Q: A tyrosine on one of the target's helices meets both the framework and the CDR3 loop of a nanobody. The target is an HPt domain-containing protein from Bacteroidota.

Target sequence: MTPTSHHIDLTYLKNMSGENNELIIEMINIYKAQIPEFIEIMKKGVDDTDWEALASIAHKAKSSVAIMGISYLSEALKEMEVRAKAKTDLETIIMYVADFERICLQSIVELDEAVKNLK

Starting nanobody: QVKLQESGGGLVQPGGSLRLSCASSVPQRDRYNLGWYRQAPGKQRELVAGINYGKGPRYADSVKGRFTISRDDAKNTVFLQMNSLTTEDTAVYYCNAFLLAADDFELYWGQGTQVTVSS

Here is the predicted structure of the unmutated complex.
């Protein structure tokens, strides 16, 4: 049974915010605004085989997904950064970029639902 | 470059006290959350104490009345005073900082300091 994916875990966000809903919503909105740009940068990095751009964006995006508790992407971005710094294994990086796009877009739906319960 | 560095851990007998310090090279901002987390072997990392911007200190129920979190902005240092220690407090203690900017956020963890409470 997997009709609804669940990727987020808001435990850290709630802990660090002191369960301040205004702050939690603000952080979710920042995340949601970042994601389209991150996807664009990743896809361009793959298209251009731009190892430095790929390493940089993997490093930057890691904090964003970690705060939202998306454990799989935290690990995938760590592995992506390692490979990009080593300038190797572009096919695996392409798979991580695809996972990033798919899971982050799904997480936005999950976060929108979570925000309804905070208002 | 070092962002957060814990010190002050060690071996102490039950009933004893320790004071943990976290030296920060992270830029301070008005929207700056600080925390101490701990992880015992085989357990998940848990919040011990936090200072959230706009709110006073928070504590896990298991440490209330025994632990005090504080900070010295002039020294860029966060402290955790731990009194009346028990064997249940044995863990690696991690310093955590979270900074919120207008369009981004930054997350920092220290490397941890071991606290061992043993007879």
């Amino acid at each position: 049974m997997t009709p609804t994916s669940h990727h987020i875990d808001l435990t850290y966000l709630k802990n660090m915010s002191g369960e301040n809903n205004e702050l939690i919503i603000e952080m979710i909105n920042i995340y949601k605004a970042q994601i389209p740009e991150f996807i664009e940068i990743m896809k361009k990095g793959v298209d251009d085989t731009d190892w430095e751009a790929l390493a940089s964006i993997a490093h930057k995006a890691k904090s964003s997904v970690a705060i939202m508790g998306i454990s799989y992407l935290s690990e995938a971005l760590k592995e992506m950064e390692v490979r990009a710094k080593a300038k190797t294994d572009l096919e695996t990086i392409i798979m991580y970029v695809a996972d990033f796009e798919r899971i982050c877009l799904q997480s936005i739906v999950e976060l929108d639902e979570a925000v309804k319960n905070l208002k | 470059q070092v962002k957060l560095q814990e010190s002050g851990g060690g071996l102490v007998q039950p009933g004893g006290s320790l004071r943990l310090s976290c030296a920060s090279s992270v830029p301070q901002r008005d929207r700056y959350n600080l925390g101490w987390y701990r992880q015992a072997p085989g357990k998940q990392r848990e919040l011990v104490a936090g200072i959230n911007y706009g709110k006073g200190p928070r504590y896990a129920d298991s440490v209330k009345g025994r632990f005090t979190i504080s900070r010295d902005d002039a020294k860029n240092t966060v402290f955790l005073q731990m009194n009346s220690l028990t064997t249940e407090d044995t863990a690696v203690y991690y310093c955590n900082a979270f900074l919120l900017a207008a369009d981004d956020f930054e997350l920092y963890w220290g490397q941890g300091t071991q606290v061992t409470v043993s007879s």

How do the two fit together?

A: That tyrosine is Tyr12, and the binder's Tyr37, Asn96, Leu107 and Trp109 gather around it. Nearby, the binder's Phe98 and Phe105 cover a nonpolar patch that includes the target's Met16, Met27, Ile30 and Ile67. Numbering runs sequentially along each chain, without an antibody scheme.

Every structure and effect here comes from prediction, not measurement. Each candidate carries substitutions in the binder and is compared with the parent, the best design so far.

Q: What do R31K and A101L do together?

A: Predicted affinity is about the same, so the parent stays. In CDR1, Arg31 forms a salt bridge with the target's Glu26, which lysine only grazes. In CDR3, alanine and leucine at 101 both just brush the target's Ile30. The full salt bridge seems dispensable in this combination.

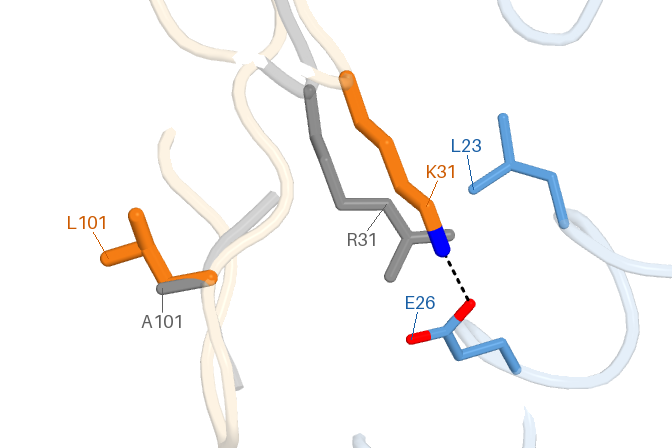
R31K and A101L near the target's Leu23 and Glu26, with old side chains gray, new ones orange and target residues blue. Each close-up shows one of several predicted models, with close polar atoms joined by dashes; the discussion ignores those that don't recur across predictions.

Q: And N96M, in CDR3?

A: Predicted affinity is lower. Asn96 rests against the target's Tyr12 and hydrogen-bonds to it, whereas methionine lies against the target's Met16. The binder's Arg58 also loses its hydrogen bond to the target's Asn15 backbone. The longer side chain may disturb the fit beyond its own position.

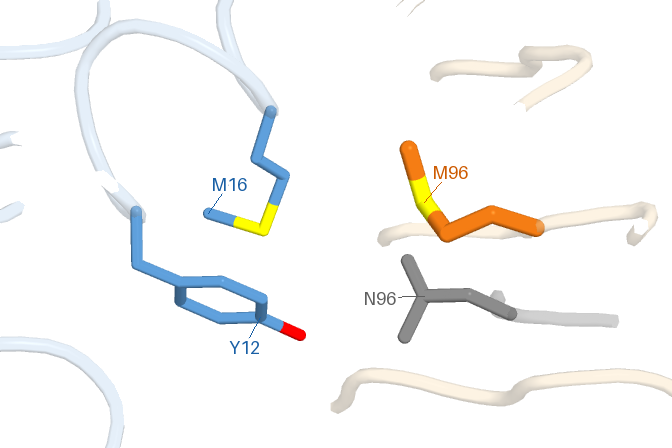
N96M with the target's Tyr12 and Met16.

Q: How does R31K fare alongside L107G?

A: The candidate has lower predicted affinity. The parent's Leu107, in CDR3, lies against the target's Tyr12 and Ile67, but the new complex is too uncertain for its contacts to be read. Since R31K is tolerated in another pairing, suspicion falls on glycine, which has no side chain and can loosen a loop, though it is not tested alone.

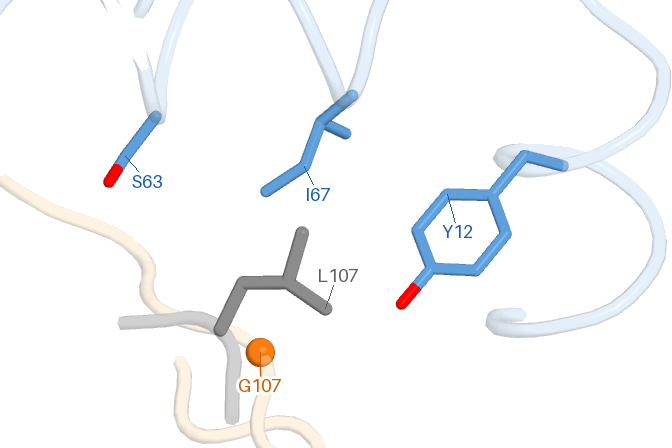
L107G with the target's Tyr12, Ser63 and Ile67.

Q: What about D103V?

A: Predicted affinity is essentially unchanged. Asp103, in CDR3, skims the target's Ile30 and Gln34. With valine there, the binder's backbone hydrogen-bonds to Gln34, but to no evident benefit.

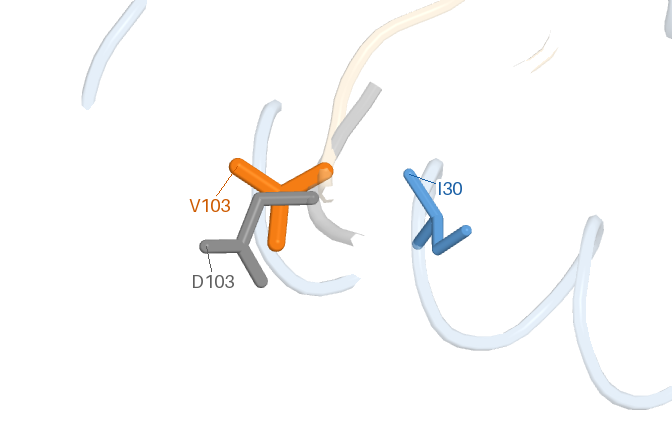
D103V beside the target's Ile30.

Q: Suppose K55N is combined with D103Y?

A: Predicted affinity stays level. Lys55, in CDR2, lightly touches the target's loop at Gly18 and Asn20, while asparagine finds no lasting contact. Tyr103 remains as marginal to Ile30 and Gln34 as the aspartate, suggesting that extra bulk here has little to press against.

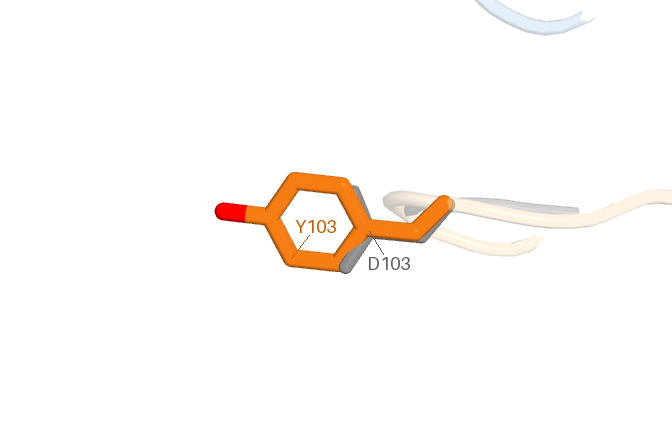
D103Y, with no target residue close enough to be drawn.

Q: What happens with F105H?

A: Predicted affinity is much lower. Phe105, in CDR3, sits against the target's Ile30, Ser64 and Ile67, and with histidine the binder has no reliable placement. Histidine is also aromatic, but smaller and more polar, which probably suits this largely greasy surface poorly.

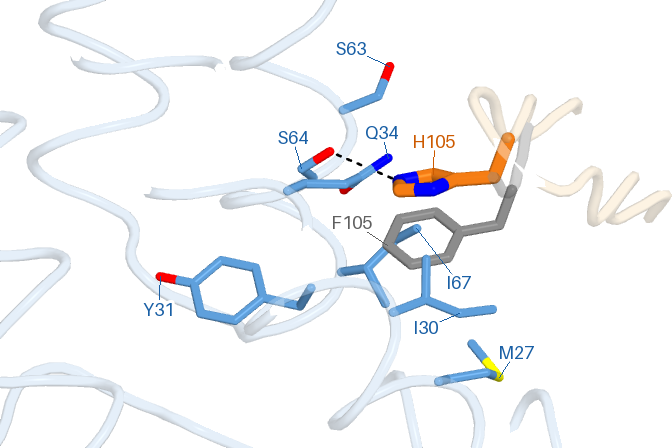
F105H among the target's Met27, Ile30, Tyr31, Gln34, Ser63, Ser64 and Ile67.

Q: And G54N, in CDR2?

A: Predicted affinity is higher, and this candidate becomes the parent. Gly54 has no consistent contact, while asparagine just reaches the target's Asn20. An amide is a reasonable neighbour for that polar loop, but so faint a touch does not fully explain the gain.

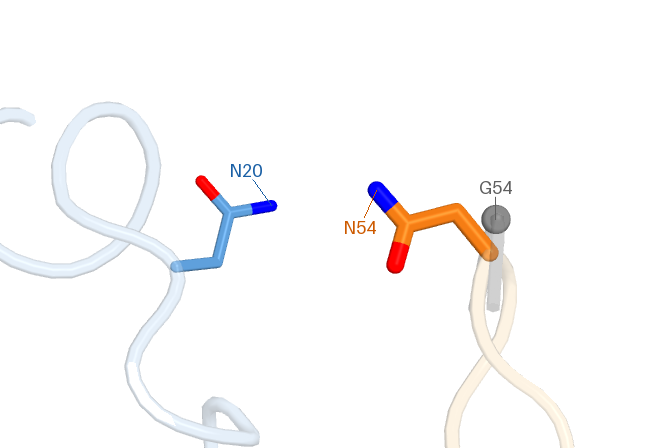
G54N near the target's Asn20.

Q: With Asn54 in place, what do R58F and N96V do?

A: They leave predicted affinity about where it is, and neither is kept. Arg58, in CDR2, hydrogen-bonds to the target's Asn15 backbone and rests on Gly18; phenylalanine lies on Ser17 and Gly18 without that bond. Valine at 96 loses Tyr12, while the binder's Asn33 leaves Met16 and its Tyr37 leaves Tyr12.

Meanwhile, the binder's Asn52 settles on the target's Leu23, and its Tyr53 and Asn54 hydrogen-bond to Glu26 and Asn20 respectively. These CDR2 gains may offset the losses.

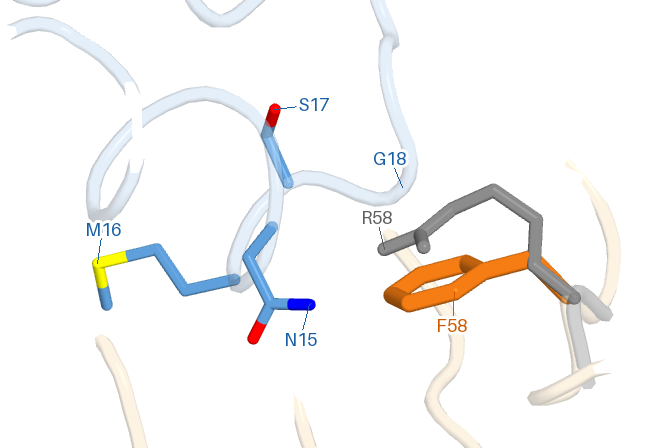
R58F by the target's Asn15, Met16, Ser17 and Gly18, with the old binder laid onto the new pose.

Q: What of R58N with L100A?

A: This pair gives lower predicted affinity. Asn58 keeps the target's Gly18 but drops the bond to the Asn15 backbone. In CDR3, Leu100 loosely borders the target's Leu23, Glu26, Met27 and Ile30, while alanine rests on Met27. The binder's Tyr53 gains a hydrogen bond to Glu26, evidently not enough. Either shortened side chain could be responsible.

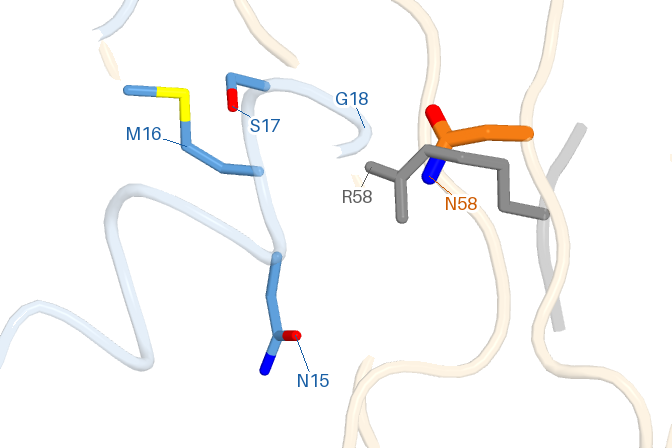
R58N with the target's Asn15, Met16, Ser17 and Gly18.

Q: How does F105I do?

A: Predicted affinity is lower. In this parent, Phe105 spans the target's Met27, Ile30, Tyr31, Ser64 and Ile67. Isoleucine misses Tyr31 and Ser64, and the binder's Phe98 slips off Ile67, although its Arg58 gains a hydrogen bond to the Met16 backbone. Being nonpolar is apparently not enough; the ring's breadth seems to matter too.

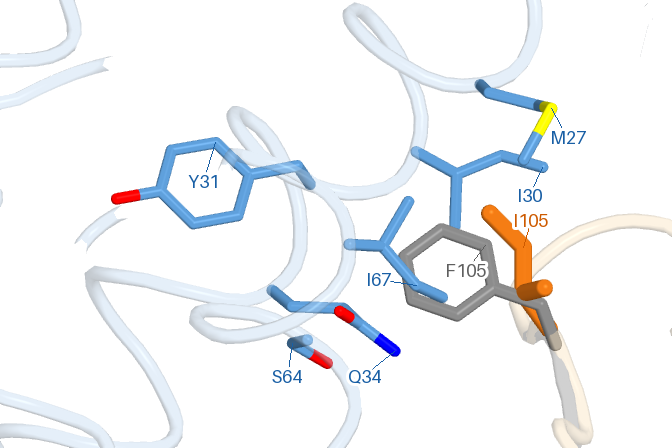
F105I among the target's Met27, Ile30, Tyr31, Gln34, Ser64 and Ile67.

Q: And R31V together with D104S?

A: The result is lower predicted affinity. Valine cannot form Arg31's salt bridge with the target's Glu26. In CDR3, Asp104 hydrogen-bonds to the target's Gln34 and pairs with Lys60, whereas serine merely grazes Ile30 and Gln34. The binder's Tyr32 picks up Leu23. The lost charge pairs are a likely cause, but their shares cannot be separated.

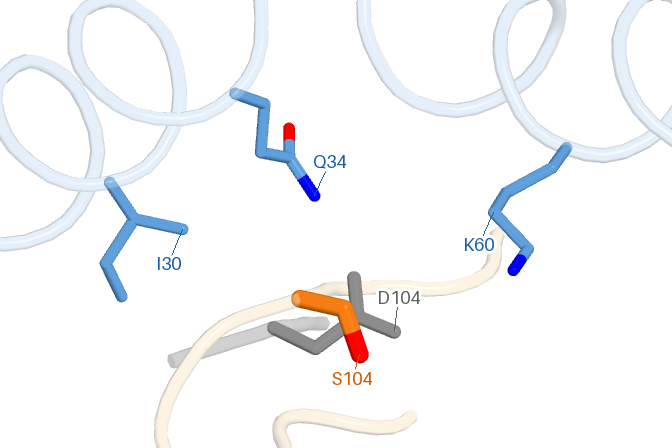
D104S with the target's Ile30, Gln34 and Lys60.

Q: What does D103T do?

A: There is no appreciable change in predicted affinity. Threonine, like aspartate, stays at the fringe of the target's Ile30 and Gln34. Unlike its neighbour Asp104, this residue has no charged partner to lose.

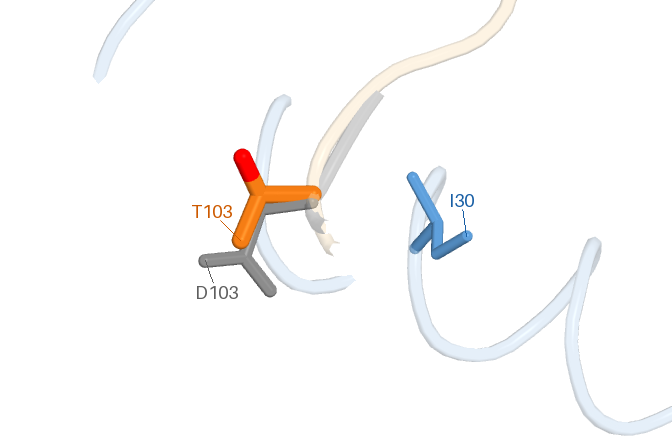
D103T beside the target's Ile30.

Q: How about N96L with F98D?

A: Predicted affinity is far lower. Leu96 still lies against the target's Tyr12 but cannot hydrogen-bond through its side chain, and the binder's Trp109 loses Tyr12. Phe98, in CDR3, nestles against the target's Met16, Met27 and Ile67, while aspartate makes only glancing contact with Tyr12, Met16 and Met27. A charge in this oily patch is probably costly, though both substitutions may contribute.

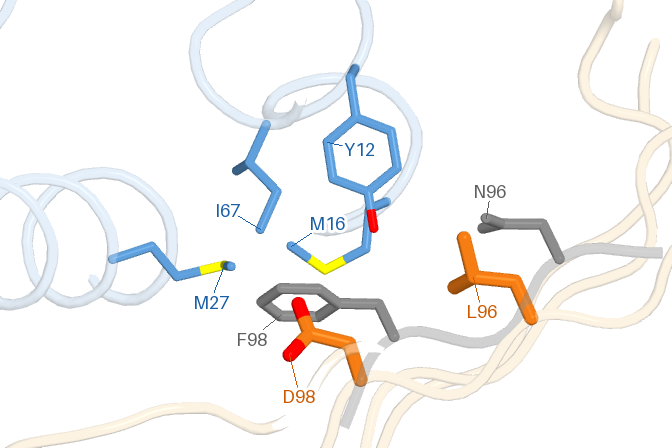
F98D and N96L with the target's Tyr12, Met16, Met27 and Ile67.

Q: And F98Y by itself?

A: Predicted affinity is much lower. Phenylalanine's fit against the target's Met16, Met27 and Ile67 gives way to a complex with no trustworthy arrangement. Tyrosine adds only a hydroxyl, so the patch may lack room or a partner for a polar group, an inference that also fits aspartate.

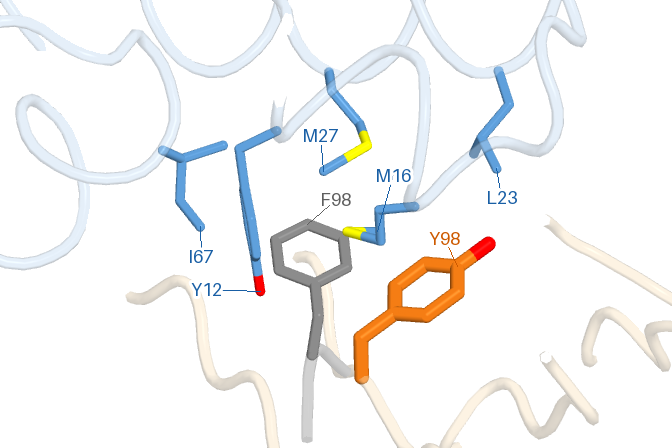
F98Y among the target's Tyr12, Met16, Leu23, Met27 and Ile67.

Q: What comes of N33A and L107A?

A: Predicted affinity is higher, and both join Asn54 in the new parent. In CDR1, alanine rests on the target's Met16 as Asn33 does, but without a polar amide against a nonpolar side chain. Ala107 keeps the target's Ile67 and gives up Tyr12. Smaller residues may let the surfaces settle together, with alanine retaining a methyl group and backbone restraint that glycine lacks. Neither substitution can be credited alone.

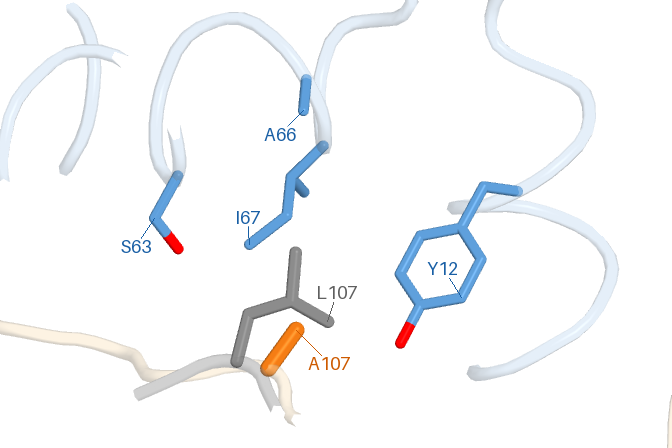
L107A with the target's Tyr12, Ser63, Ala66 and Ile67.

Q: On that parent, what does F105V do?

A: The candidate shows lower predicted affinity. Phe105 now touches the target's Met68 as well, while valine holds only Met27, Ile30 and Ile67, losing Tyr31, Ser64 and Met68. The binder's Tyr37 shifts from Asn15 to Met16, and its Tyr53 settles on Leu23. Like isoleucine, valine appears too small to cover the patch.

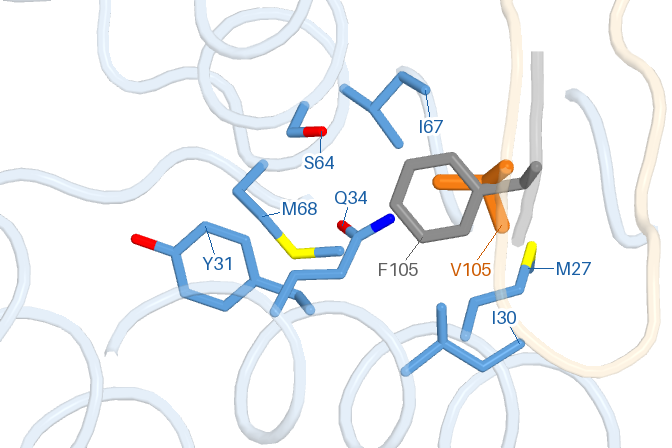
F105V among the target's Met27, Ile30, Tyr31, Gln34, Ser64, Ile67 and Met68.

Q: What about Y53K with D103T?

A: Predicted affinity is lower. Tyr53 brushes the target's Leu23, and lysine makes no stable contact. Position 103 stays peripheral to Ile30 and Gln34. Because D103T alone is neutral on the previous parent, Y53K is the likelier cause, though so light a contact explains little.

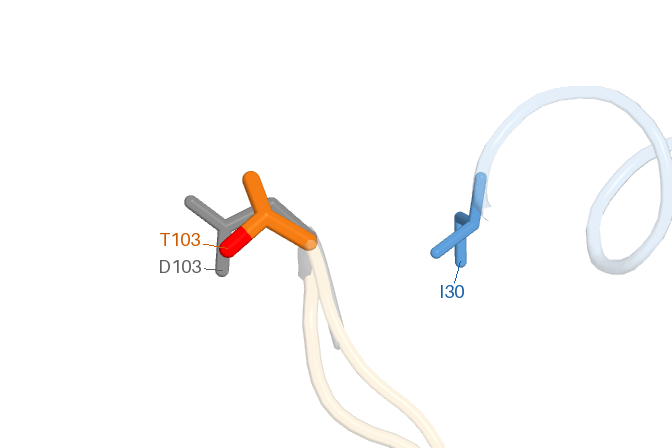
D103T next to the target's Ile30.

Q: And Y32F with Y53K?

A: This also has lower predicted affinity. Neither tyrosine nor phenylalanine at 32, in CDR1, stays in touch with the target. Lys53 again loses Leu23, and the binder's Asn52 loses its hydrogen bond to the target's Ser17 backbone. The shared substitution suggests that Tyr53 helps position CDR2, but Y53K is not isolated.

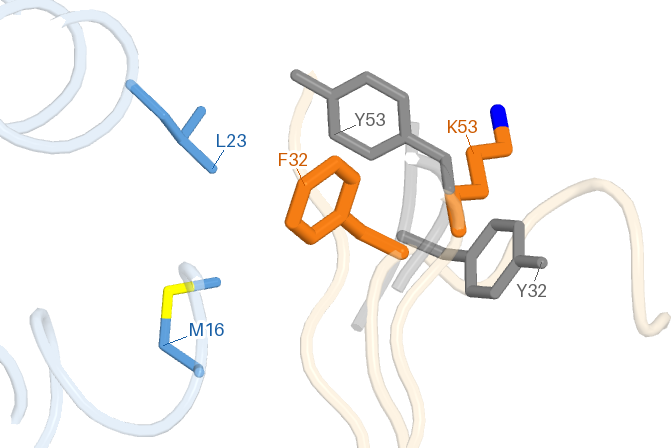
Y32F and Y53K with the target's Met16 and Leu23.

Q: How does L100W turn out?

A: Predicted affinity is lower. In place of leucine's light touches on the target's Leu23, Glu26, Met27 and Ile30, tryptophan hydrogen-bonds to Glu26 and presses on Met27, and the binder's Tyr53 sits more firmly on Leu23. These contacts do not explain the drop; the bulky ring may carry a cost they do not show.

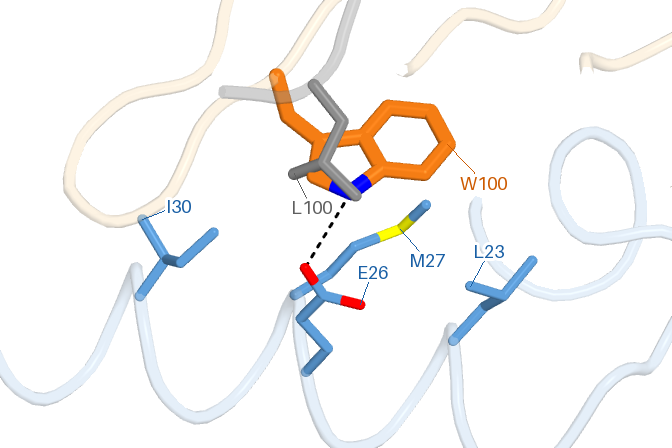
L100W with the target's Leu23, Glu26, Met27 and Ile30.

Q: Which design is best overall?

A: The one carrying N33A, G54N and L107A. Its predicted affinity is much higher than the starting nanobody's, and its interface is modelled with confidence.

Final nanobody: QVKLQESGGGLVQPGGSLRLSCASSVPQRDRYALGWYRQAPGKQRELVAGINYNKGPRYADSVKGRFTISRDDAKNTVFLQMNSLTTEDTAVYYCNAFLLAADDFEAYWGQGTQVTVSS

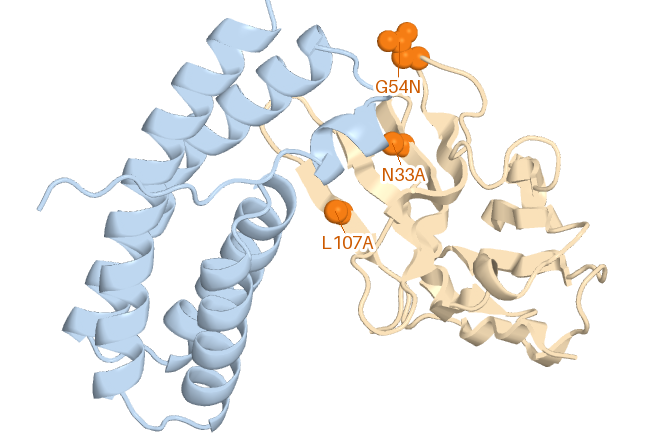
The whole final complex, with the target pale blue, the binder pale orange and side chains that differ from the start as orange spheres.

Q: So what does this target want from a binder?

A: The predictions favor phenylalanine at both 98 and 105. Phe98 covers the target's Met16, Met27 and Ile67, and Phe105 extends across Met27, Ile30, Tyr31, Ser64, Ile67 and Met68. Beside them, alanines at 33 and 107 are favored as a pair. The target's Tyr12 is held by the binder's Tyr37, Trp109 and Asn96, whose hydrogen bond is given up without predicted cost only alongside R58F.

Around that core, the predictions favor polar partners. The binder's Arg31 pairs with Glu26, and its Asp104 with Gln34 and Lys60. In CDR2, Asn52, Lys55 and Arg58 hydrogen-bond to the target's backbone from Asn15 to Gly18, and asparagine is preferred to glycine at 54. Position 103 accepts varied side chains.

The clearest things to avoid are added polarity at 98 or 105 and smaller side chains at 105. The predictions also disfavor methionine at 96 and tryptophan at 100 and, less certainly, lysine at 53, glycine at 107 and removing the charges at 31 and 104 together.